The surface covered by this nanobody lay across several strands of ferrous iron transport protein A from Eubacteriales, extending onto the neighbouring loops and helices.

Target sequence: MQTSLFSLNQLAIGQKAQIVNVEALGPLMPRMLDLGAINGTPIEALHRSPTGDPTAYFIRGTVIALRQEDAQKIVIQSFLP

Starting nanobody (VHH): QVQLQESGGGLVQAGESLRLSCAASGGTSSILLMGWFRQAPGKEREFVASIFVSGGTSYAMDFVKGRFTISRDNSKNTLYLQMNSLKPEDTAVYYCAARLESDSGGEIRTFDYWGQGTQVTVSS

Computed backbone of the complex, before any changes:
């Protein structure tokens, strides 16, 4: 079965996915890796600021807020049954 | 320098309600997101609910969904957690937390400021 890769900013509110990689974050990559954002780590889009950006995501037991410009650099894939 | 002070905890019977408050003071104009966490004895701290300050959409975790409601009074810089239909499993110290806005892009942080916590004890 083939899985499709997306950017995190494409994850709809209420949906979950798995992190694939965070390499495109460049200088911010170590920060995400410190949070445990590695291949296979679950992430969920929880809710969005009223202005549409940033979005709050649940990862590793905590919540981070990311703007679209950063979220688009995080590669994710769908959870498979 | 944001300071957060929780209140409203106490001892209640199962099935009853409590409302927690968290008063924010200091440099509060830069707060982006506020949330509630809880920690039961012998367990890791767990996320309960969050709300965006600016007219905020909110979220509550499934284990409290329908029972707990997060809200905020912008005029008083006060965050609330309305806890209904309390169960003994909800016994924990509840912490208020705040996340500041990043200035120019690219900052990845969780919550910056935390209160001291308020104890909620639910007896059967």
């Amino acid at each position: 079965m083939q899985t499709s890769l997306f950017s995190l900013n494409q994850l709809a509110i209420g949906q979950k996915a798995q992190i694939v990689n965070v390499e495109a974050l460049g200088p911010l990559m170590p920060r995400m890796l410190d949070l445990g954002a590695i291949n296979g780590t679950p992430i969920e889009a929880l809710h969005r600021s009223p202005t549409g950006d940033p979005t709050a995501y649940f990862i590793r037991g905590t919540v981070i807020a990311l703007r679209q410009e950063d979220a688009q650099k995080i590669v994710i894939q769908s959870f498979l049954p | 320098q944001v300071q957060l002070q929780e209140s409203g905890g106490g001892l209640v019977q199962a099935g009853e309600s409590l409302r927690l408050s968290c008063a924010a003071s200091g440099g509060t104009s830069s707060i982006l997101l506020m949330g509630w966490f809880r920690q039961a004895p012998g367990k890791e701290r767990e996320f309960v609910a969050s709300i965006f300050v600016s007219g905020g959409t909110s979220y509550a975790m499934d284990f409290v969904k329908g029972r707990f409601t997060i809200s905020r009074d912008n005029s008083k810089n006060t965050l609330y957690l309305q806890m209904n239909s309390l169960k003994p499993e909800d016994t924990a110290v509840y912490y208020c937390a705040a996340r500041l806005e990043s200035d120019s892009g690219g900052e990845i942080r969780t919550f910056d400021y935390w209160g001291q916590g308020t104890q909620v004890t639910v007896s059967s």

Every binding verdict here came from scoring the interface of a predicted structure, so neither structures nor outcomes were measured. Residues are numbered sequentially along each chain, not by an antibody scheme.

In the starting model, the binder's CDR2 lay along target His47 to Pro50, its framework Phe47 covered target Leu46, Phe58 and Val63, and its CDR3 reached the target helix bearing Leu28, Arg31 and Met32. Each candidate was compared with the template, meaning the best design up to that point.

The first candidate, Phe52Leu in CDR2, was predicted to weaken binding. The phenylalanine had rested against target His47, Arg48, Ser49, Pro54 and Ala56, whereas leucine reached only His47 and Arg48. The smaller side chain probably left this patch underfilled, and new contacts elsewhere, including binder Leu33 against target Val63, did not compensate.

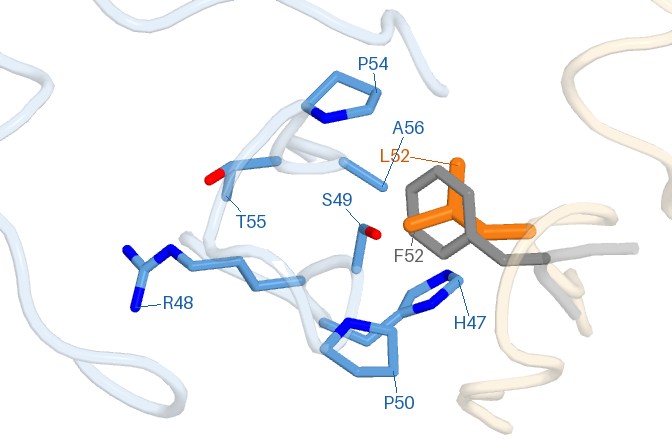
Phe52Leu, with the old side chain in gray, the new one in orange, and target residues including His47, Arg48 and Pro54 in blue. Dashes in these pictures mark polar contacts in a single prediction; the text counts only contacts that most of the models share.

Gly55Asp, also in CDR2, was far inferior by the score. The glycine had only grazed target Pro50, and with aspartate the binder could not be placed reliably, leaving no contacts to interpret. Glycine allows backbone angles that other residues resist, so the loop may have needed it for its shape.

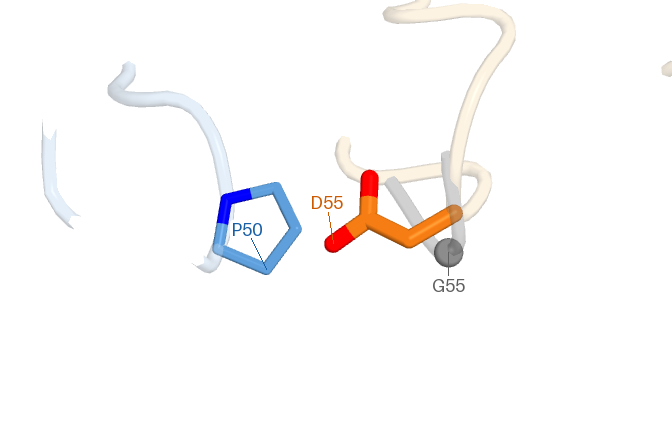
Gly55Asp beside target Pro50.

In CDR3, Phe111Leu was predicted to weaken binding. The ring had leaned on target Val63, but leucine found no lasting partner, and neighbouring binder Thr110 lost its contact with target Thr62. Leucine was apparently too short to hold this end of the loop against the target.

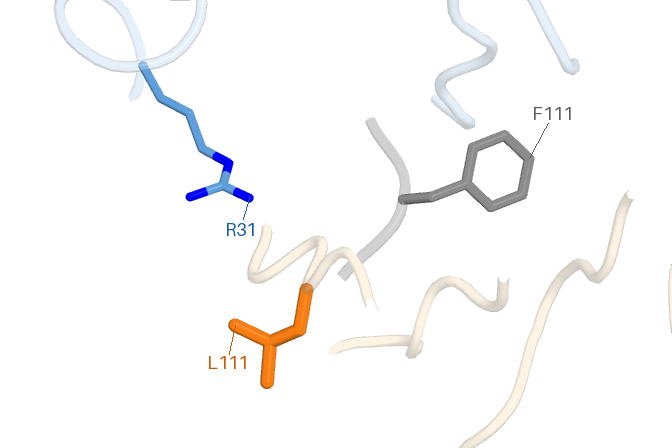
Phe111Leu with target Arg31, the old binder superimposed on the new pose.

The combination of Ser54Leu, Arg109Trp and Phe111Tyr scored as inferior to the template. Binder Leu54 only brushed target Pro50, much as serine had, and Tyr111 kept the packing on target Val63. Binder Trp109 gained a backbone hydrogen bond with target Ala65, while binder Thr110 shifted from target Thr62 to Leu35. These contacts did not explain the decline, and no single replacement could be blamed.

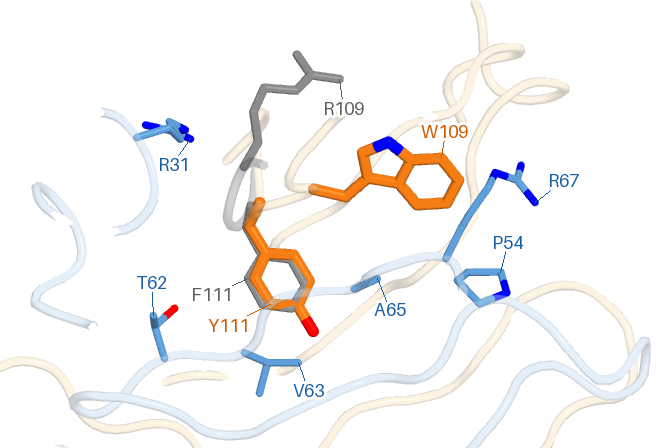
Arg109Trp and Phe111Tyr with target Arg31, Thr62, Val63 and Ala65.

A candidate carrying Phe52Trp, Gly106Asn and Arg109Asn was predicted to weaken binding greatly. In the template, binder Phe52 had covered the patch around target Pro54, the backbone of binder Gly106 had hydrogen-bonded to target Asp70, and binder Arg109 had made only glancing contacts. The candidate had no dependable pose, so the effects of the CDR2 and CDR3 changes could not be separated.

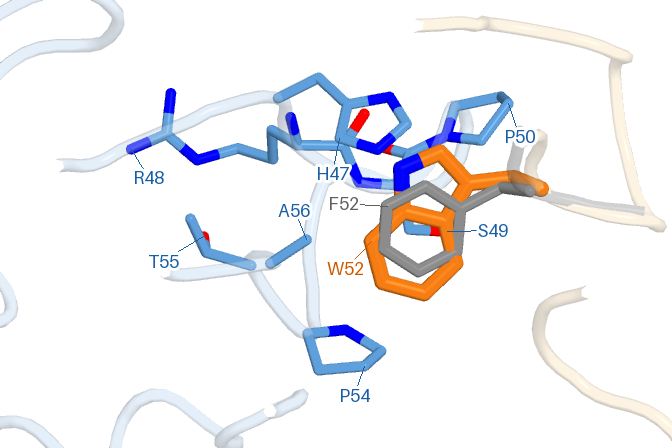
Phe52Trp with target His47 to Pro50 and Pro54 to Ala56.

Ser58Pro in CDR2 was predicted to strengthen binding and became the template. Proline, like serine, hardly met target His47, and the differences appeared nearby. Binder Ser54 gained a hydrogen bond to target Ser49 and packing on Pro50, while binder Thr57 lost its bond to the backbone of target Arg48. Proline restricts the backbone, so it may have settled the loop in a more suitable shape.

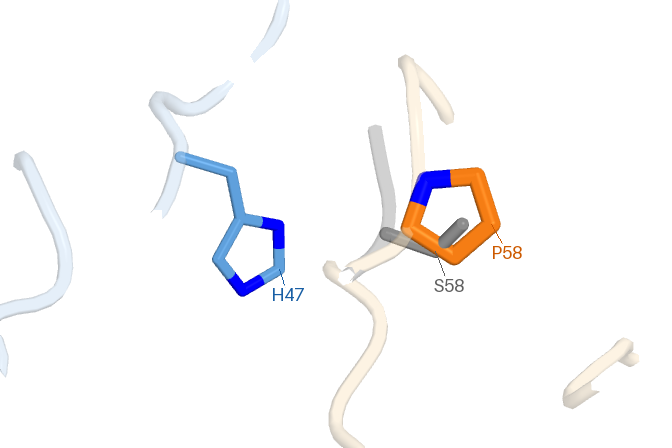
Ser58Pro beside target His47.

On that template, Ile51Val left the score essentially unchanged and was not kept. Both residues made only marginal contact with target His47, so trimming a methyl group seemingly removed nothing the interface used.

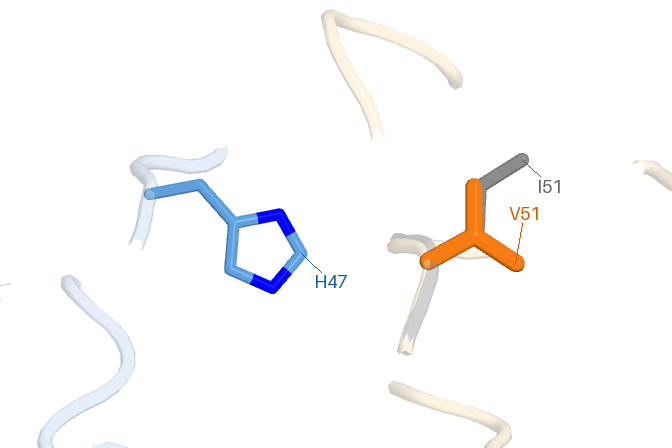
Ile51Val near target His47.

Ser54Ile was inferior by the score. Serine had hydrogen-bonded to target Ser49 and rested on Pro50, while isoleucine merely skimmed Pro50. Its branched hydrocarbon side chain had no way to replace the hydroxyl's bond, which probably accounted for the loss.

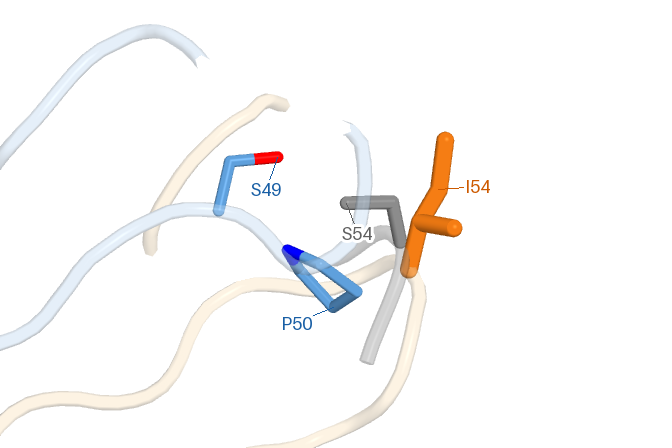
Ser54Ile with target Ser49 and Pro50.

Together, Gly56Thr and Ile108Val were predicted to weaken binding. Binder Ile108 had nestled among target Leu28, Arg31, Met32 and Leu66. Valine kept the packing on Leu28 and Met32 and made a backbone hydrogen bond to Arg31, but no longer reached Leu66. In CDR2, Thr56 made no steady contact, and Ser54 lost its hold on target Ser49 and Pro50 as binder Thr57 met that proline instead. Either poorer hydrophobic filling or the disturbed loop could have been responsible.

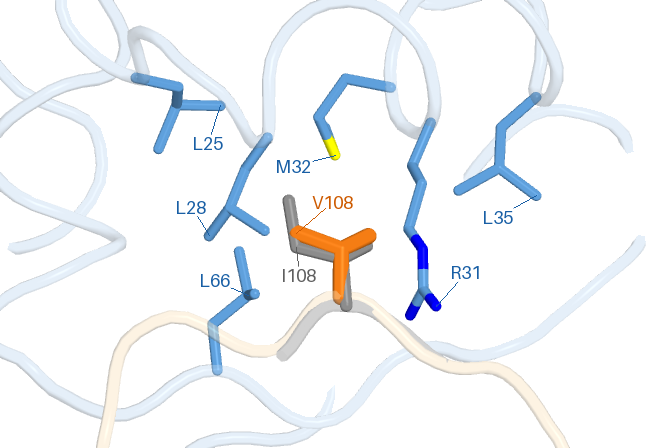
Ile108Val among target Leu28, Arg31, Met32 and Leu66.

Ser54Asn scored about level with the template, which kept its serine. Asparagine preserved both the hydrogen bond to target Ser49 and the packing on Pro50. Set beside the isoleucine result, this suggested that the position called for a compact polar group, with some freedom in its exact shape.

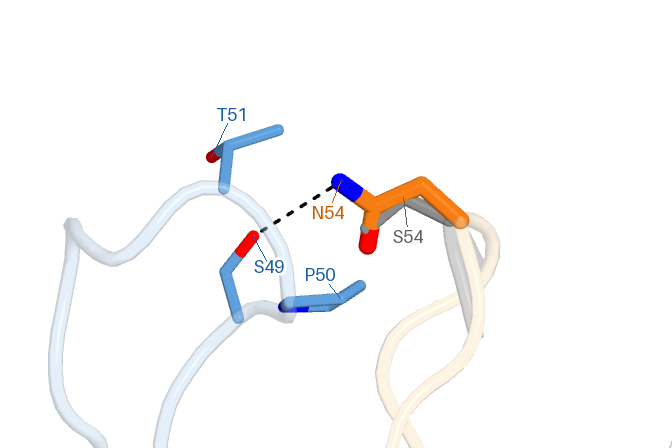
Ser54Asn with target Ser49, Pro50 and Thr51.

Arg109Trp, now tried alone, was inferior by the score. Arginine had lightly touched target Arg31, Val63, Ile64 and Ala65, and tryptophan stayed just as loosely associated with Val63, Ile64 and Ala65. The large ring bought no firm packing, though the contacts offered no clear reason for the drop.

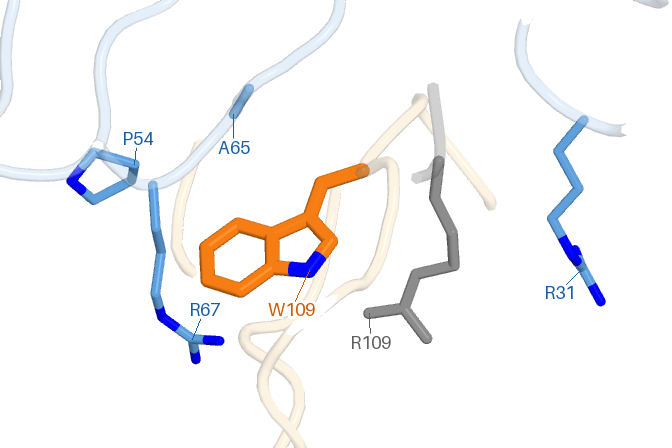
Arg109Trp with target Arg31, Pro54, Ala65 and Arg67.

Combining Phe52Arg, Tyr59Asn and Ile108Thr was predicted to weaken binding sharply, and no trustworthy pose emerged. The original binder residues had all supplied packing: Phe52 around target Pro54, Tyr59 on target Leu46 and His47, and Ile108 around target Met32. Making them charged or polar at once plausibly removed too much nonpolar surface, although the share of each was unknown.

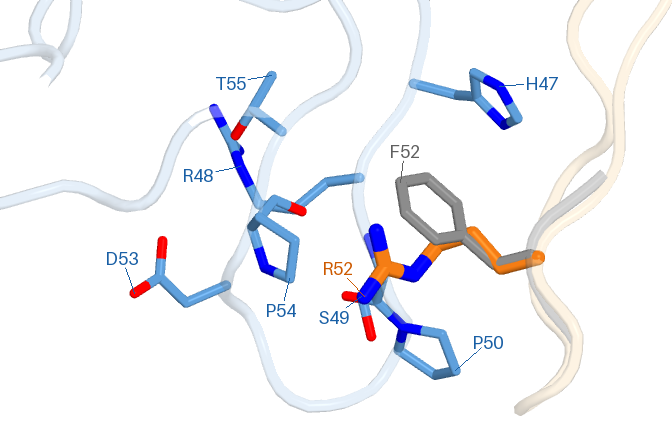
Phe52Arg, with the variant superimposed on the earlier design's pose, near target His47, Arg48, Asp53 and Pro54.

Phe52Trp by itself scored as inferior to the template. Tryptophan retained the phenylalanine's partners, added target Pro50 and Thr55, and hydrogen-bonded to the backbone of target His47. However, binder Ser54 lost its bond to target Ser49, perhaps because the larger ring crowded the loop. With leucine also falling short, the site seemed to reward a particular size more than extra contacts.

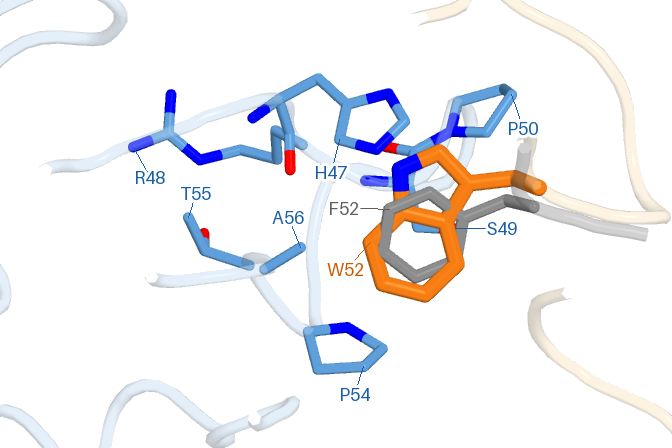
Phe52Trp against target His47, Ser49, Pro50, Pro54 and Thr55.

The CDR3 pair Arg109Met and Thr110Asp was predicted to strengthen binding, and both replacements were carried forward. Neither original residue had done more than graze the target in the template. Binder Met109 lay against target Pro54, Ala65 and Arg67 and formed a backbone-to-backbone hydrogen bond with Ala65, while binder Asp110 made a salt bridge with target Arg31. Binder Ser104 also gained a backbone hydrogen bond to target Arg67, and binder Ile108 reached target Ile64.

Removing a positive charge and adding a negative one probably suited a surface bearing Arg31 and Arg67, and flexible methionine may have fitted where tryptophan had not. Neither replacement was tested alone, so the credit belonged to the pair.

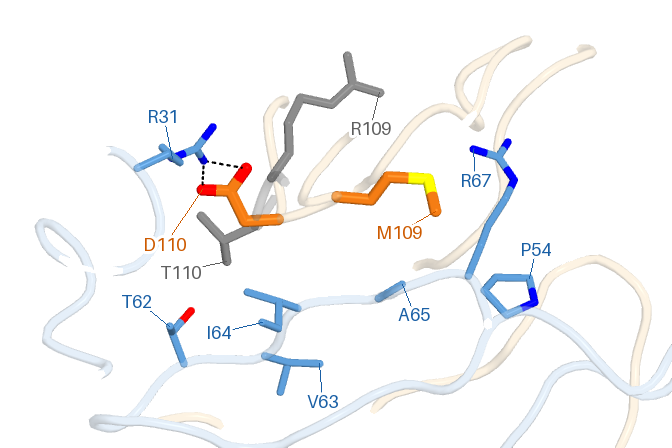
Arg109Met and Thr110Asp with target Arg31, Pro54, Ala65 and Arg67.

A candidate with Arg99Ala, Leu100Arg and Gly106Ser was superior by the score and became the template. Binder positions 99 and 100 had no stable target contact before or after. Where Gly106 had offered a backbone hydrogen bond to target Asp70, serine bonded to Asp70 and also rested on target Leu28. Binder Gly105 gained a backbone bond to target Arg67, and binder Met109 added target Leu66. The serine was the most visible change, but the other replacements could have helped by shaping CDR3.

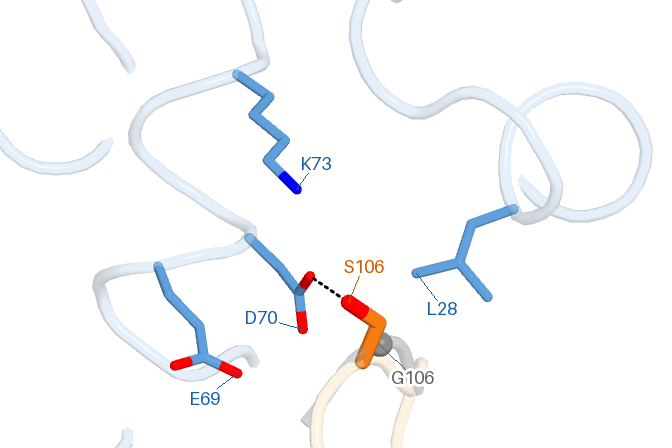
Gly106Ser with target Leu28, Glu69, Asp70 and Lys73.

Thr57Ser with Asp110Val made little difference to predicted binding, so the template stood. Binder Ser57 kept the backbone hydrogen bond to target His47. Binder Val110 exchanged the salt bridge with target Arg31 for packing on Ile64, and binder Glu107 came to lie against target Arg67. The salt bridge therefore looked replaceable, at least when other contacts formed in its place.

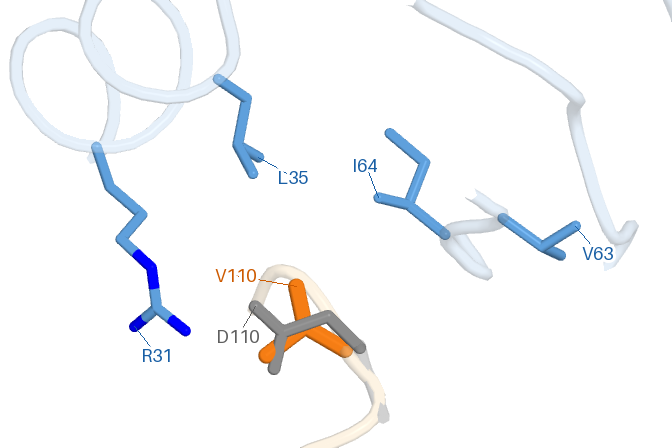
Asp110Val with target Arg31, Leu35, Val63 and Ile64.

The set of Ser50Gly, Glu101Asp and Asp110Trp was far inferior by the score. Glycine at binder position 50 gave up the hydrogen bond to target His47, while binder Asp101 maintained the glutamate's salt bridge with target Arg67. Binder Trp110 lay on target Arg31 and Leu35 in place of the salt bridge to Arg31. Packing also vanished between binder Phe47, Ser54 and Tyr59 and target Leu46, Pro50 and His47, respectively. The missing hydroxyl may have loosened the CDR2 side, or the bulky tryptophan may have shifted the binder.

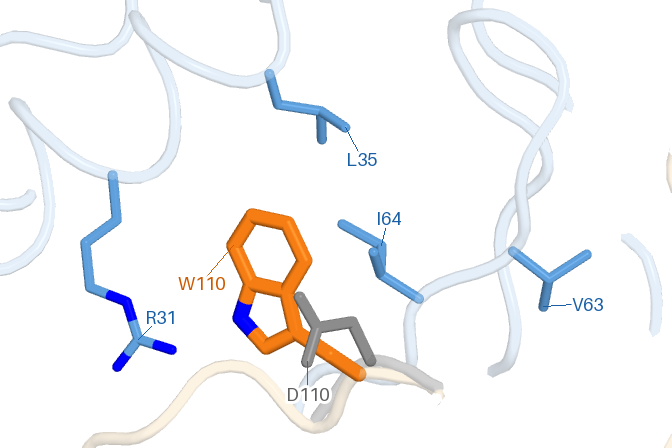
Asp110Trp with target Arg31, Leu35, Val63 and Ile64.

The best design overall carried Ser58Pro, Arg99Ala, Leu100Arg, Gly106Ser, Arg109Met and Thr110Asp. It was far superior to the starting nanobody by the score, and its interface was predicted with confidence.

Final sequence: QVQLQESGGGLVQAGESLRLSCAASGGTSSILLMGWFRQAPGKEREFVASIFVSGGTPYAMDFVKGRFTISRDNSKNTLYLQMNSLKPEDTAVYYCAAARESDSGSEIMDFDYWGQGTQVTVSS

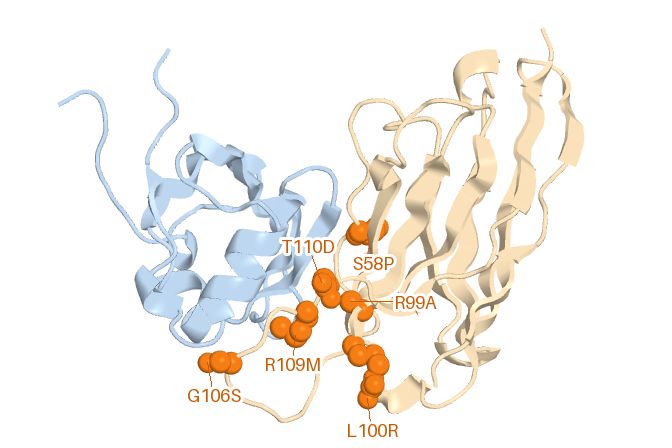
The whole final complex, with the target in pale blue, the binder in pale orange, and side chains that differ from the start as orange spheres.

Taken together, the predictions favored a binder with well-sized hydrophobic anchors: phenylalanine at 52 between target His47 and Pro54, isoleucine at 108 among target Leu28, Met32 and Leu66, and an aromatic ring at 111 on target Val63. Binder Phe47, Tyr59 and Met61 covered the adjoining strands. In CDR2, the preferred arrangement had serine at 50 bonding to target His47, serine or asparagine at 54 bonding to target Ser49, glycine at 55 and proline at 58.

In CDR3, the predictions favored a loop that complemented the target's charged residues, with binder Glu101 and nearby backbone groups engaging target Arg67, and binder Ser106 meeting target Asp70. Methionine at 109 lay along target Ala65 to Arg67, with aspartate at 110 beside it and valine apparently tolerated there. The changes to avoid were leucine or tryptophan at 52, a hydrophobic residue at 54, aspartate at 55, tryptophan at 109, leucine at 111, and making several packing residues polar at once.